The target is the small subunit of acetolactate synthase from Eubacteriales.

Target sequence: MTQTISVLVENRAGVLNRITGLFARRAFNIESLAVGVTDDKNISRITIIVDSGNNVVEQVEKQLNKLVDVIKVRTLDEKSLIGRELIITKVSTTAKTRQDVSNLCQIMGARIADITSTTMTLELSDTPERVDLFESLLRPFSILEVARTGVIAVQKGSGKI

Starting binder sequence: QRDDDDDEIQRQIQEVFDKLLRAYLAQRDSGDDDKKLAEFIRMAISFYQEFRSSSSDDERRKIIRRAEELLEDLSGGGDGFDRFLAILRHH

Backbone model:
């Protein structure tokens, strides 16, 4: 069972280290961690995906709230969130396979970001489940590299963190 | 109205293809046979291209039904995918 935790933090040196240190000391299983600045340069938002039960999530929230740089912690409702991940991946192509990769991108809603005589660089922004599907479908085309952001998410509706 | 109908049919085909692709991958595991996965992907591309080139909603719905039938065969196990590939190869 995965849970999505949203954290607002002061954008200061050492904050991420303290958060990851907490997770390491507690042996929390983090599947994904994504960090970005908000519309306020002094505040960052961290999206954490944890593969754990509900009582673990309550412990994670409790421990995070004790950190001085943490402004707010909220576990998102999995049934009413919007979660997205970006993948950028480079595949080796030939004149014979290039059209197949292009057609796969059309089916999946991916963009072709770059083409050379021997490679194609592809990007998809979608749910993590569809990003996983896209990556799996690319396996026959000789993946040269993959970059994934991890999931970012917000709650549906008028509420905010 | 025609743009609204196209959007709905596009969502339907995308949902069916997502289910079909996931069912195939789950049945195969993270498999060792990349050749069979490549054939499955080419079959999915062929369905999608037939769908996109269709001039009528009736033909598009037929393509969706054929994909749903393949999904049932894959979910039940057995040789449904191989049988479908054999039909395509005769084309």
């Amino acid at each position: 069972m995965t849970q999505t935790i949203s954290v607002l933090v002061e954008n200061r040196a050492g904050v991420l280290n303290r958060i990851t240190g907490l997770f390491a000391r507690r042996a929390f299983n983090i599947e994904s961690l994504a960090v970005g600045v908000t519309d306020d340069k002094n505040i960052s938002r961290i999206t954490i995906i944890v593969d754990s039960g509900n009582n673990v999530v309550e412990q994670v929230e409790k421990q995070l709230n004790k950190l001085v740089d943490v402004i707010k912690v909220r576990t998102l409702d999995e049934k009413s969130l919007i979660g997205r991940e970006l993948i950028i991946t480079k595949v080796s192509t030939t004149a014979k396979t290039r059209q197949d990769v292009s057609n796969l991108c059309q089916i999946m809603g991916a963009r072709i970001a770059d083409i050379t005589s021997t490679t194609m660089t592809l990007e998809l922004s979608d749910t993590p489940e569809r990003v996983d599907l896209f990556e799996s479908l690319l396996r026959p085309f000789s993946i040269l590299e993959v970059a994934r952001t991890g999931v970012i998410a917000v709650q549906k509706g008028s509420g905010k963190i | 109205q025609r743009d609204d109908d196209d959007d709905e049919i596009q969502r339907q085909i995308q949902e069916v293809f997502d289910k079909l692709l996931r069912a195939y991958l789950a049945q195969r595991d993270s498999g060792d046979d990349d050749k069979k996965l490549a054939e499955f992907i080419r079959m999915a591309i062929s369905f999608y291209q037939e769908f996109r080139s269709s001039s009528s909603d009736d033909e598009r719905r037929k393509i969706i039904r054929r994909a749903e039938e393949l999904l049932e065969d894959l979910s039940g196990g057995g040789d449904g995918f191989d049988r479908f590939l054999a039909i395509l190869r005769h084309h």

All structures and binding effects described here are computed predictions, and none comes from an experiment.

What happens when the starting binder, which the model cannot place reliably on the target, receives Arg22Glu, Ala38Arg and Tyr48Phe? This candidate is predicted to weaken binding. Its placement is also uncertain, so contacts offer no explanation, and the starting design remains the reference.

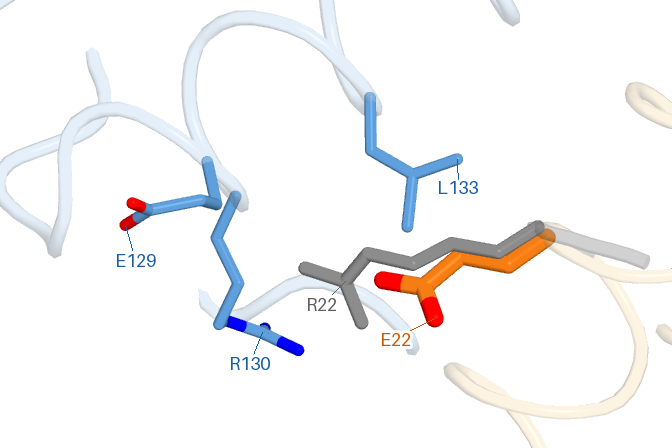
The binder's Arg22Glu with target Glu129, Arg130 and Leu133; close-ups show the old side chain in gray, the new one in orange and target residues in blue. These views use one predicted model apiece and draw its polar contacts as dashes; a bond that most other predictions lack is treated as absent in the text.

How do Ile41Val, Tyr48Phe and Asp57Asn affect the same starting binder? Predicted binding stays about level. These conservative mutations leave the binding mode unresolved and are not kept.

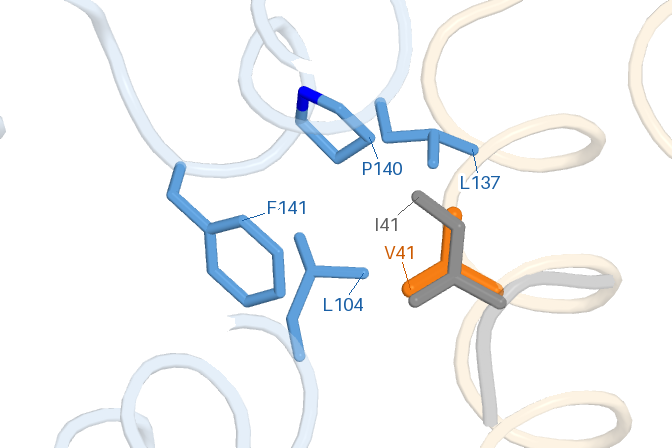
Ile41Val with target Leu104, Leu137, Pro140 and Phe141.

What about Arg22Lys, Leu25Tyr and Leu37Glu? Together they are predicted to weaken binding. There is still no dependable interface from which to read a cause.

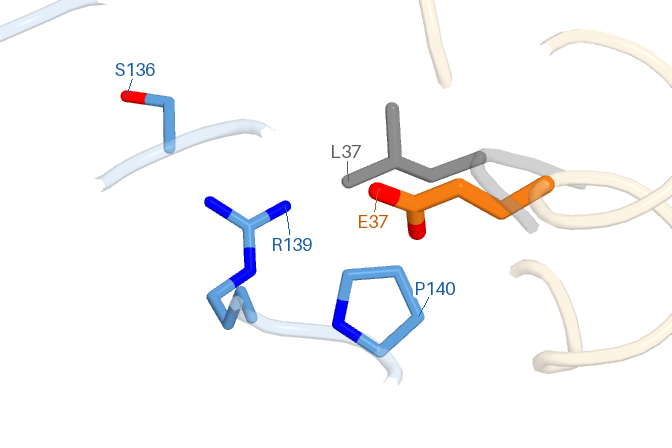
Leu37Glu with target Ser136, Arg139 and Pro140.

How does the binder fare with Asp18Asn, Leu25Ala and Arg42Gln? These too are predicted to weaken binding. Its position on the target remains unsettled, and the reference is unchanged.

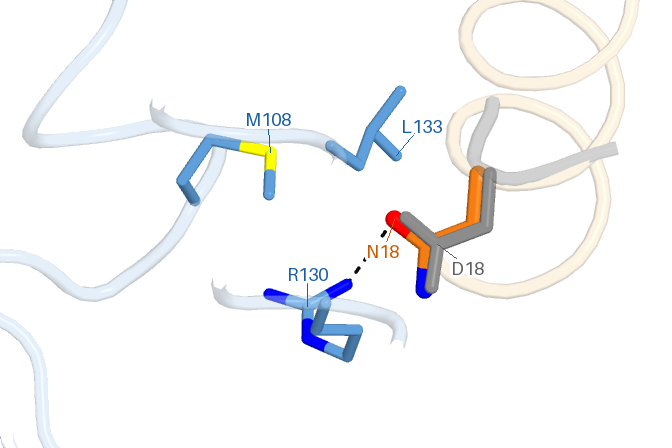
Asp18Asn with target Met108, Arg130 and Leu133.

What follows from Leu21Ala, Ser30Gly and Gln49Arg, again in the starting binder? They are predicted to strengthen binding greatly, and this candidate becomes the reference. A well-defined complex appears, with Ala21 on the binder's first helix resting against target Leu133 and Leu137. Gly30, in a loop, makes no lasting contact, while Arg49 on the second helix grazes target Gln99 and Asn103. A small side chain at 21 may let the helix approach the hydrophobic surface, although no mutation was tested alone.

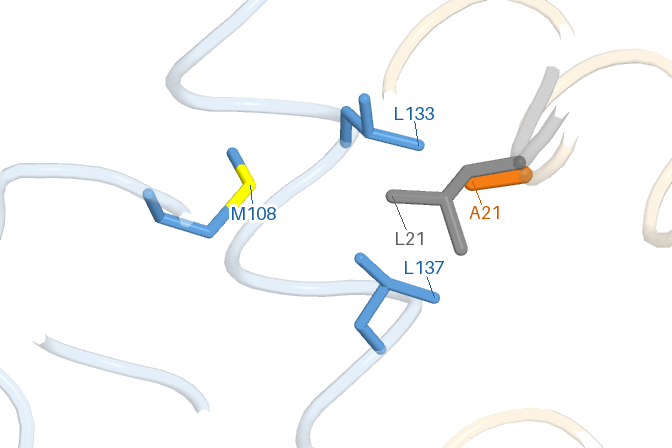
Leu21Ala with target Met108, Leu133 and Leu137.

What do Phe17Leu, Asp18Tyr and Leu37Val do? In the reference, Phe17 lies against target Ile107, Met108 and Leu137, Asp18 forms a salt bridge with target Arg130 and touches Leu133, and Leu37 meets target Arg139 and Pro140. The combination is predicted to strengthen binding and becomes the reference.

Leu17 retains only Ile107, Tyr18 hydrogen-bonds to target Glu129 while covering Arg130 and Leu133, and Val37 meets Leu137 and Pro140. The binder's Glu15 takes over the Arg130 salt bridge, and its Gln14 engages Ile107 and the backbone of target Gln106. These gains may outweigh the loss of binder Arg22's contact with Leu133 and binder Arg42's salt bridge to target Asp100.

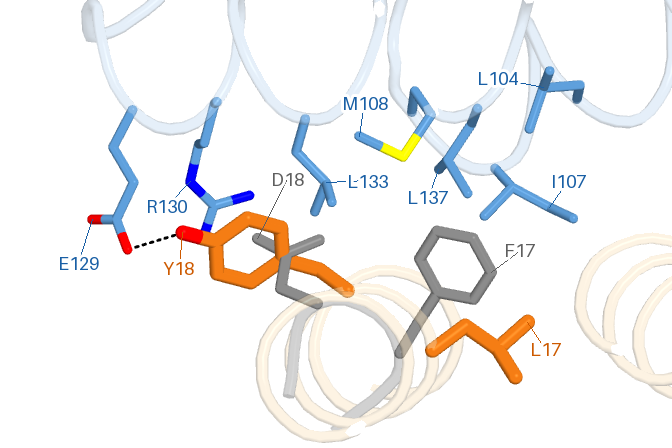
Asp18Tyr and Phe17Leu with target residues including Ile107, Met108, Glu129, Arg130 and Leu133.

What is the effect of Glu15Pro, Ala21Ile and Phe40Leu, given that Glu15 pairs with target Arg130, Ala21 touches target Leu133 and Leu137, and Phe40 also touches Leu137? They are predicted to weaken binding sharply, and the model can no longer place the binder. Proline removes a charge and may disrupt the helix, while isoleucine may crowd position 21, as the original leucine perhaps did.

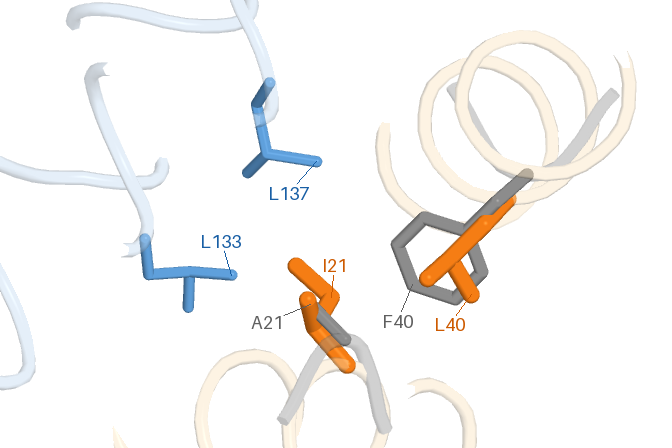
Ala21Ile and Phe40Leu with target Leu133 and Leu137.

How do Gln10Tyr, Tyr18Arg and Arg52Leu compare with the reference? There, Gln10 brushes target Gln106, Arg52 hydrogen-bonds to it, and Tyr18 engages target Glu129, Arg130 and Leu133. The candidate is predicted to weaken binding. Tyr10 has no stable contact, and Leu52 only grazes Gln106. Arg18 reaches target Met108 and hydrogen-bonds to the backbone of Ile107, but brings positive charge close to Arg130. That repulsion and the lost bond to Gln106 may contribute, as may the loss of binder Arg22's salt bridge to Glu129.

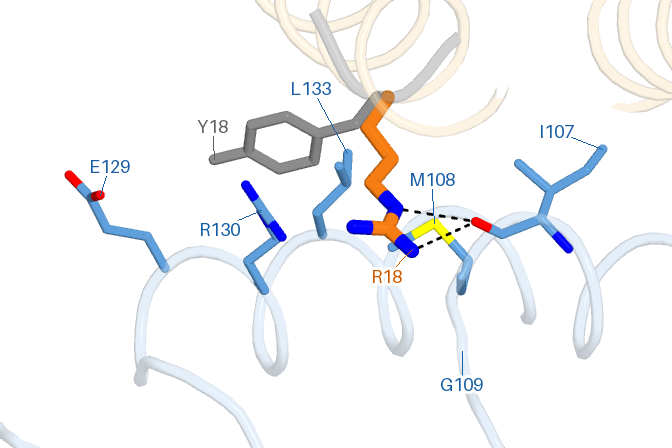
Tyr18Arg with target residues including Ile107, Met108 and Arg130.

And Glu15Leu, Tyr18Lys and Leu25Met, where the first two original residues contact target Arg130 and Leu25 leans on target Leu137? This set is predicted to weaken binding considerably, and the binder sits differently. Leu15 loses touch with the target, Lys18 moves to its Asp132, Leu133 and Ser136, and Met25 to its Arg139 and Pro140. Removing an acid and adding a base near Arg130 plausibly dislodges the first helix.

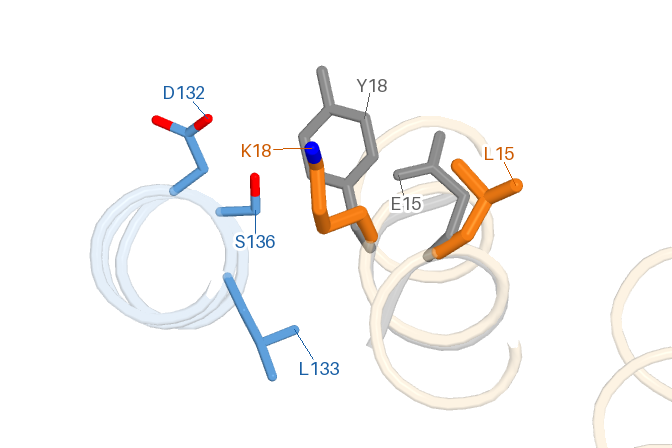
Tyr18Lys and Glu15Leu with target Asp132, Leu133 and Ser136, the old binder overlaid on the new pose.

What comes of Leu17Met, Ile41Trp and Ala44Val? Leu17 contacts target Ile107, Ala44 just reaches it, and Ile41 nestles against target Leu137, Pro140 and Phe141. The mutations are predicted to weaken binding severely, leaving no reliable complex. Tryptophan may be too bulky for that hydrophobic site, though its effect cannot be separated from the other two.

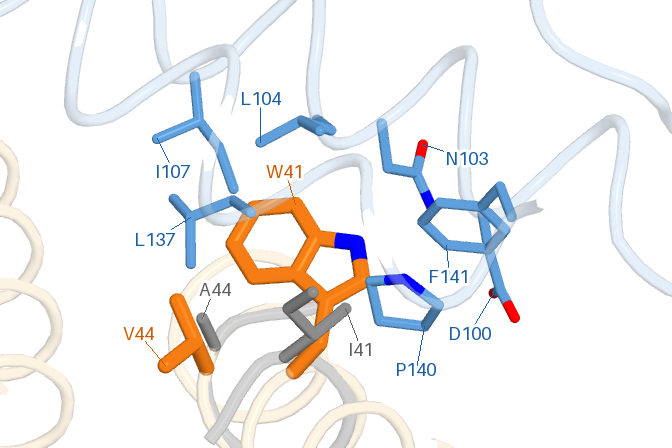
Ile41Trp and Ala44Val with target residues including Ile107, Leu137, Pro140 and Phe141.

How does a candidate with Ile9Met, Tyr18Ile and Ala38Arg perform? Ile9 has no regular target partner, Tyr18 holds its hydrogen bond to target Glu129, and Ala38 touches target Pro140. The three are predicted to weaken binding. Met9 stays out of contact, Arg38 still meets Pro140, and Ile18 lies against target Met108 and Arg130 without the hydrogen bond. Elsewhere, binder Arg49 gains a salt bridge to target Asp100, but binder Leu25 leaves target Leu137 and binder Arg22 nears the like-charged Arg130. These mixed changes reveal no clear cause.

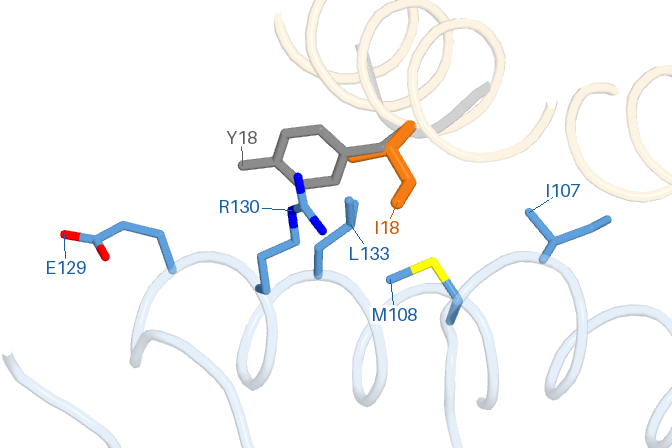
Tyr18Ile with target residues including Met108, Glu129 and Arg130.

What if Tyr18Ile comes with Asp7Gln and Ile41Val instead? Asp7 makes no consistent contact, Tyr18 again starts beside target Glu129, Arg130 and Leu133, and Ile41 lies against target Leu137, Pro140 and Phe141. This combination is predicted to strengthen binding, and all three mutations enter the reference.

Gln7 stays clear of the target, Ile18 again meets Met108 and Arg130, and Val41 keeps isoleucine's partners. Binder Arg49 again pairs with target Asp100, while binder Arg22 settles against Glu129, close to Arg130. Since Tyr18Ile appears in candidates with opposite outcomes, the accompanying mutations seem decisive: the smaller Val41 may fit better, or Arg38 or Met9 may have been costly.

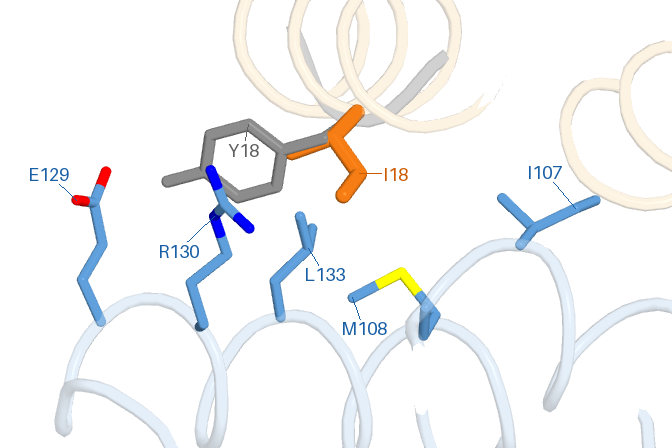
Tyr18Ile with target residues including Ile107, Met108, Arg130 and Leu133.

What do Gln14Lys, Leu25Phe and Ala44Leu bring? Gln14 hydrogen-bonds to the backbone of target Gln106 and touches Ile107, Leu25 now skims target Leu133 and Leu137, and Ala44 skims Ile107. Binding is predicted to stay much the same, so the reference stands. Lys14 preserves glutamine's contacts, Phe25 covers target Leu133, Ser136 and Leu137, and Leu44 lightly meets Ile107 and Leu137. Binder Val37 trades Leu137 for target Arg139, so the added bulk may simply redistribute packing.

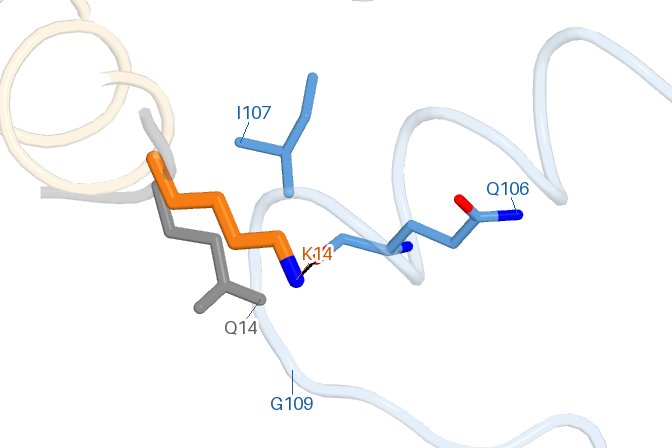
Gln14Lys with target Gln106, Ile107 and Gly109.

What about Glu50Gln, Ser75Arg and Leu88Phe, at positions without persistent target contacts? They are predicted to leave binding essentially unchanged and are not adopted. The new side chains also stay off the target, which probably explains the result, although binder Val37 loses target Leu137 and binder Val41 loses target Pro140.

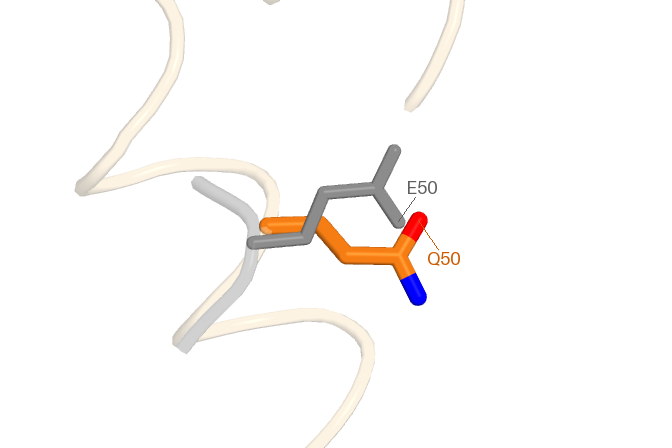
Glu50Gln, with no target residue near enough to be drawn.

How does Gln14Lys fare alongside Arg22Glu and Asp33Pro? Gln14 contacts target Gln106 and Ile107, Arg22 forms a salt bridge with target Glu129 despite the nearby Arg130, and Asp33 brushes target Arg139. The candidate is predicted to weaken binding. Lys14 keeps the backbone hydrogen bond, Pro33 still brushes Arg139, and Glu22 pairs with Arg130 instead of Glu129. That exchange may be a poor one because binder Glu15 already pairs with Arg130 in the reference.

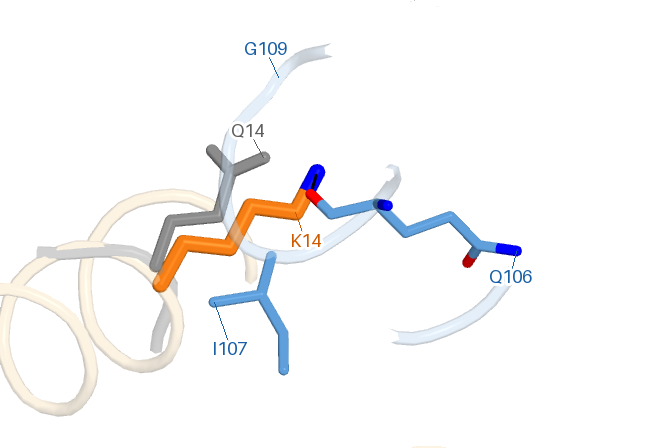
Gln14Lys with target Gln106, Ile107 and Gly109.

What happens when Gln14Lys and Asp33Pro are joined by Arg2Ser, which replaces a residue with no firm target contact? Predicted binding is about equal to the reference's, and the mutations are set aside. Lys14 behaves as before, while Ser2 and Pro33 make no sustained contact. The comparison points to Arg22Glu as the likely cost in the previous candidate.

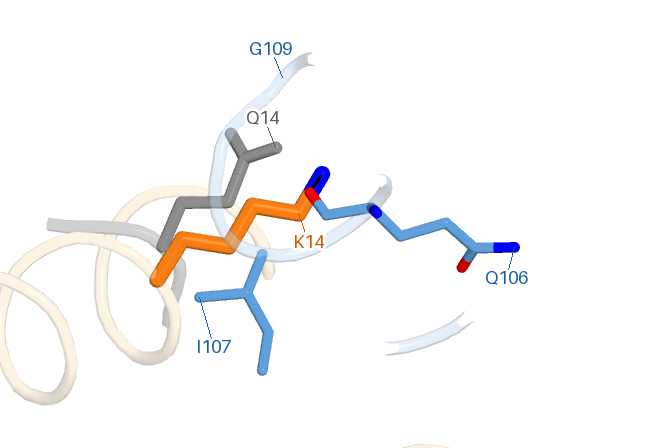
Gln14Lys with target Gln106, Ile107 and Gly109.

What results from Gln14His, Leu17Asn and Tyr48Arg? All three original residues touch target Ile107; Gln14 and Tyr48 also hydrogen-bond to target Gln106, and Tyr48 lies along target Asn103. The mutations are predicted to weaken binding drastically, and the binder's placement becomes uncertain. Replacing leucine and an aromatic ring with polar and charged groups probably strips Ile107 of its hydrophobic cover.

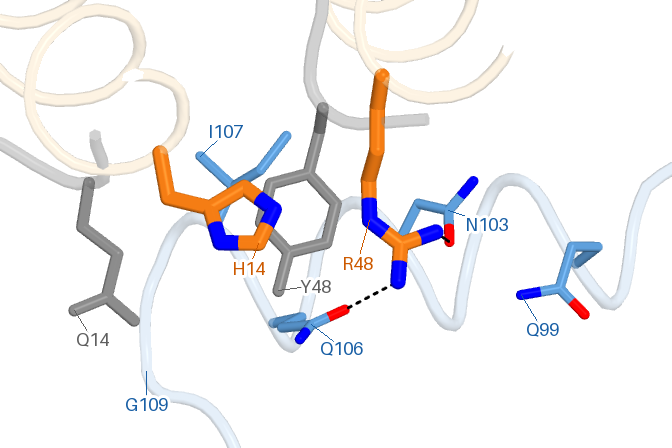
Tyr48Arg and Gln14His with target residues including Asn103, Gln106 and Ile107.

The best design overall carries Asp7Gln, Phe17Leu, Asp18Ile, Leu21Ala, Ser30Gly, Leu37Val, Ile41Val and Gln49Arg. It has a confidently modelled interface and is predicted to bind far more strongly than the starting binder.

Final binder sequence: QRDDDDQEIQRQIQEVLIKLARAYLAQRDGGDDDKKVAEFVRMAISFYREFRSSSSDDERRKIIRRAEELLEDLSGGGDGFDRFLAILRHH

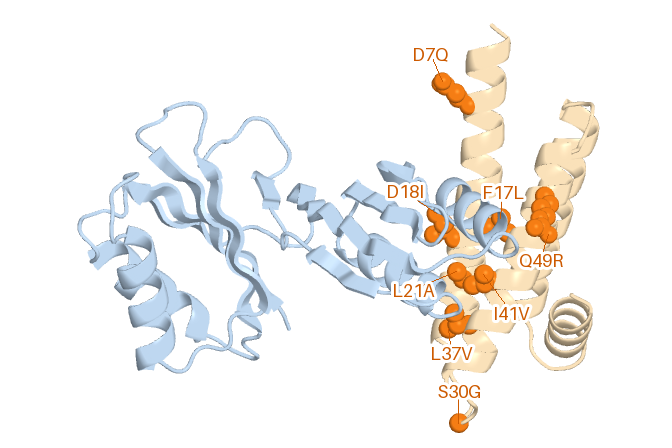
The final complex, with the target in pale blue, the binder in pale orange and side chains that differ from the start as orange spheres.

So what does this target want from a binder? The predictions favor two helices presenting compact hydrophobic side chains. Binder Ala21, Val37, Ala38 and Val41, together with Phe40, cover the target's Leu133, Leu137, Pro140 and Phe141. Binder Leu17 and Tyr48 cover target Ile107, Ile18 meets target Met108, and Ile45 lies against target Asp100 and Asn103.

Around that core, the predictions favor complementary charges: binder Glu15 with target Arg130, Arg22 with Glu129, Asp34 with Arg139, and Arg49 with Asp100. Binder positions 14, 48 and 52 supply hydrogen bonds to target Gln106, with glutamine or lysine serving at 14.

Because mutations came in groups, the cautions are inferences. The predictions argue against bulky side chains at binder positions 21 and 41, a positive charge at 18, polar or charged replacements for Leu17 and Tyr48, losing the acid at 15, and reversing the charge at 22.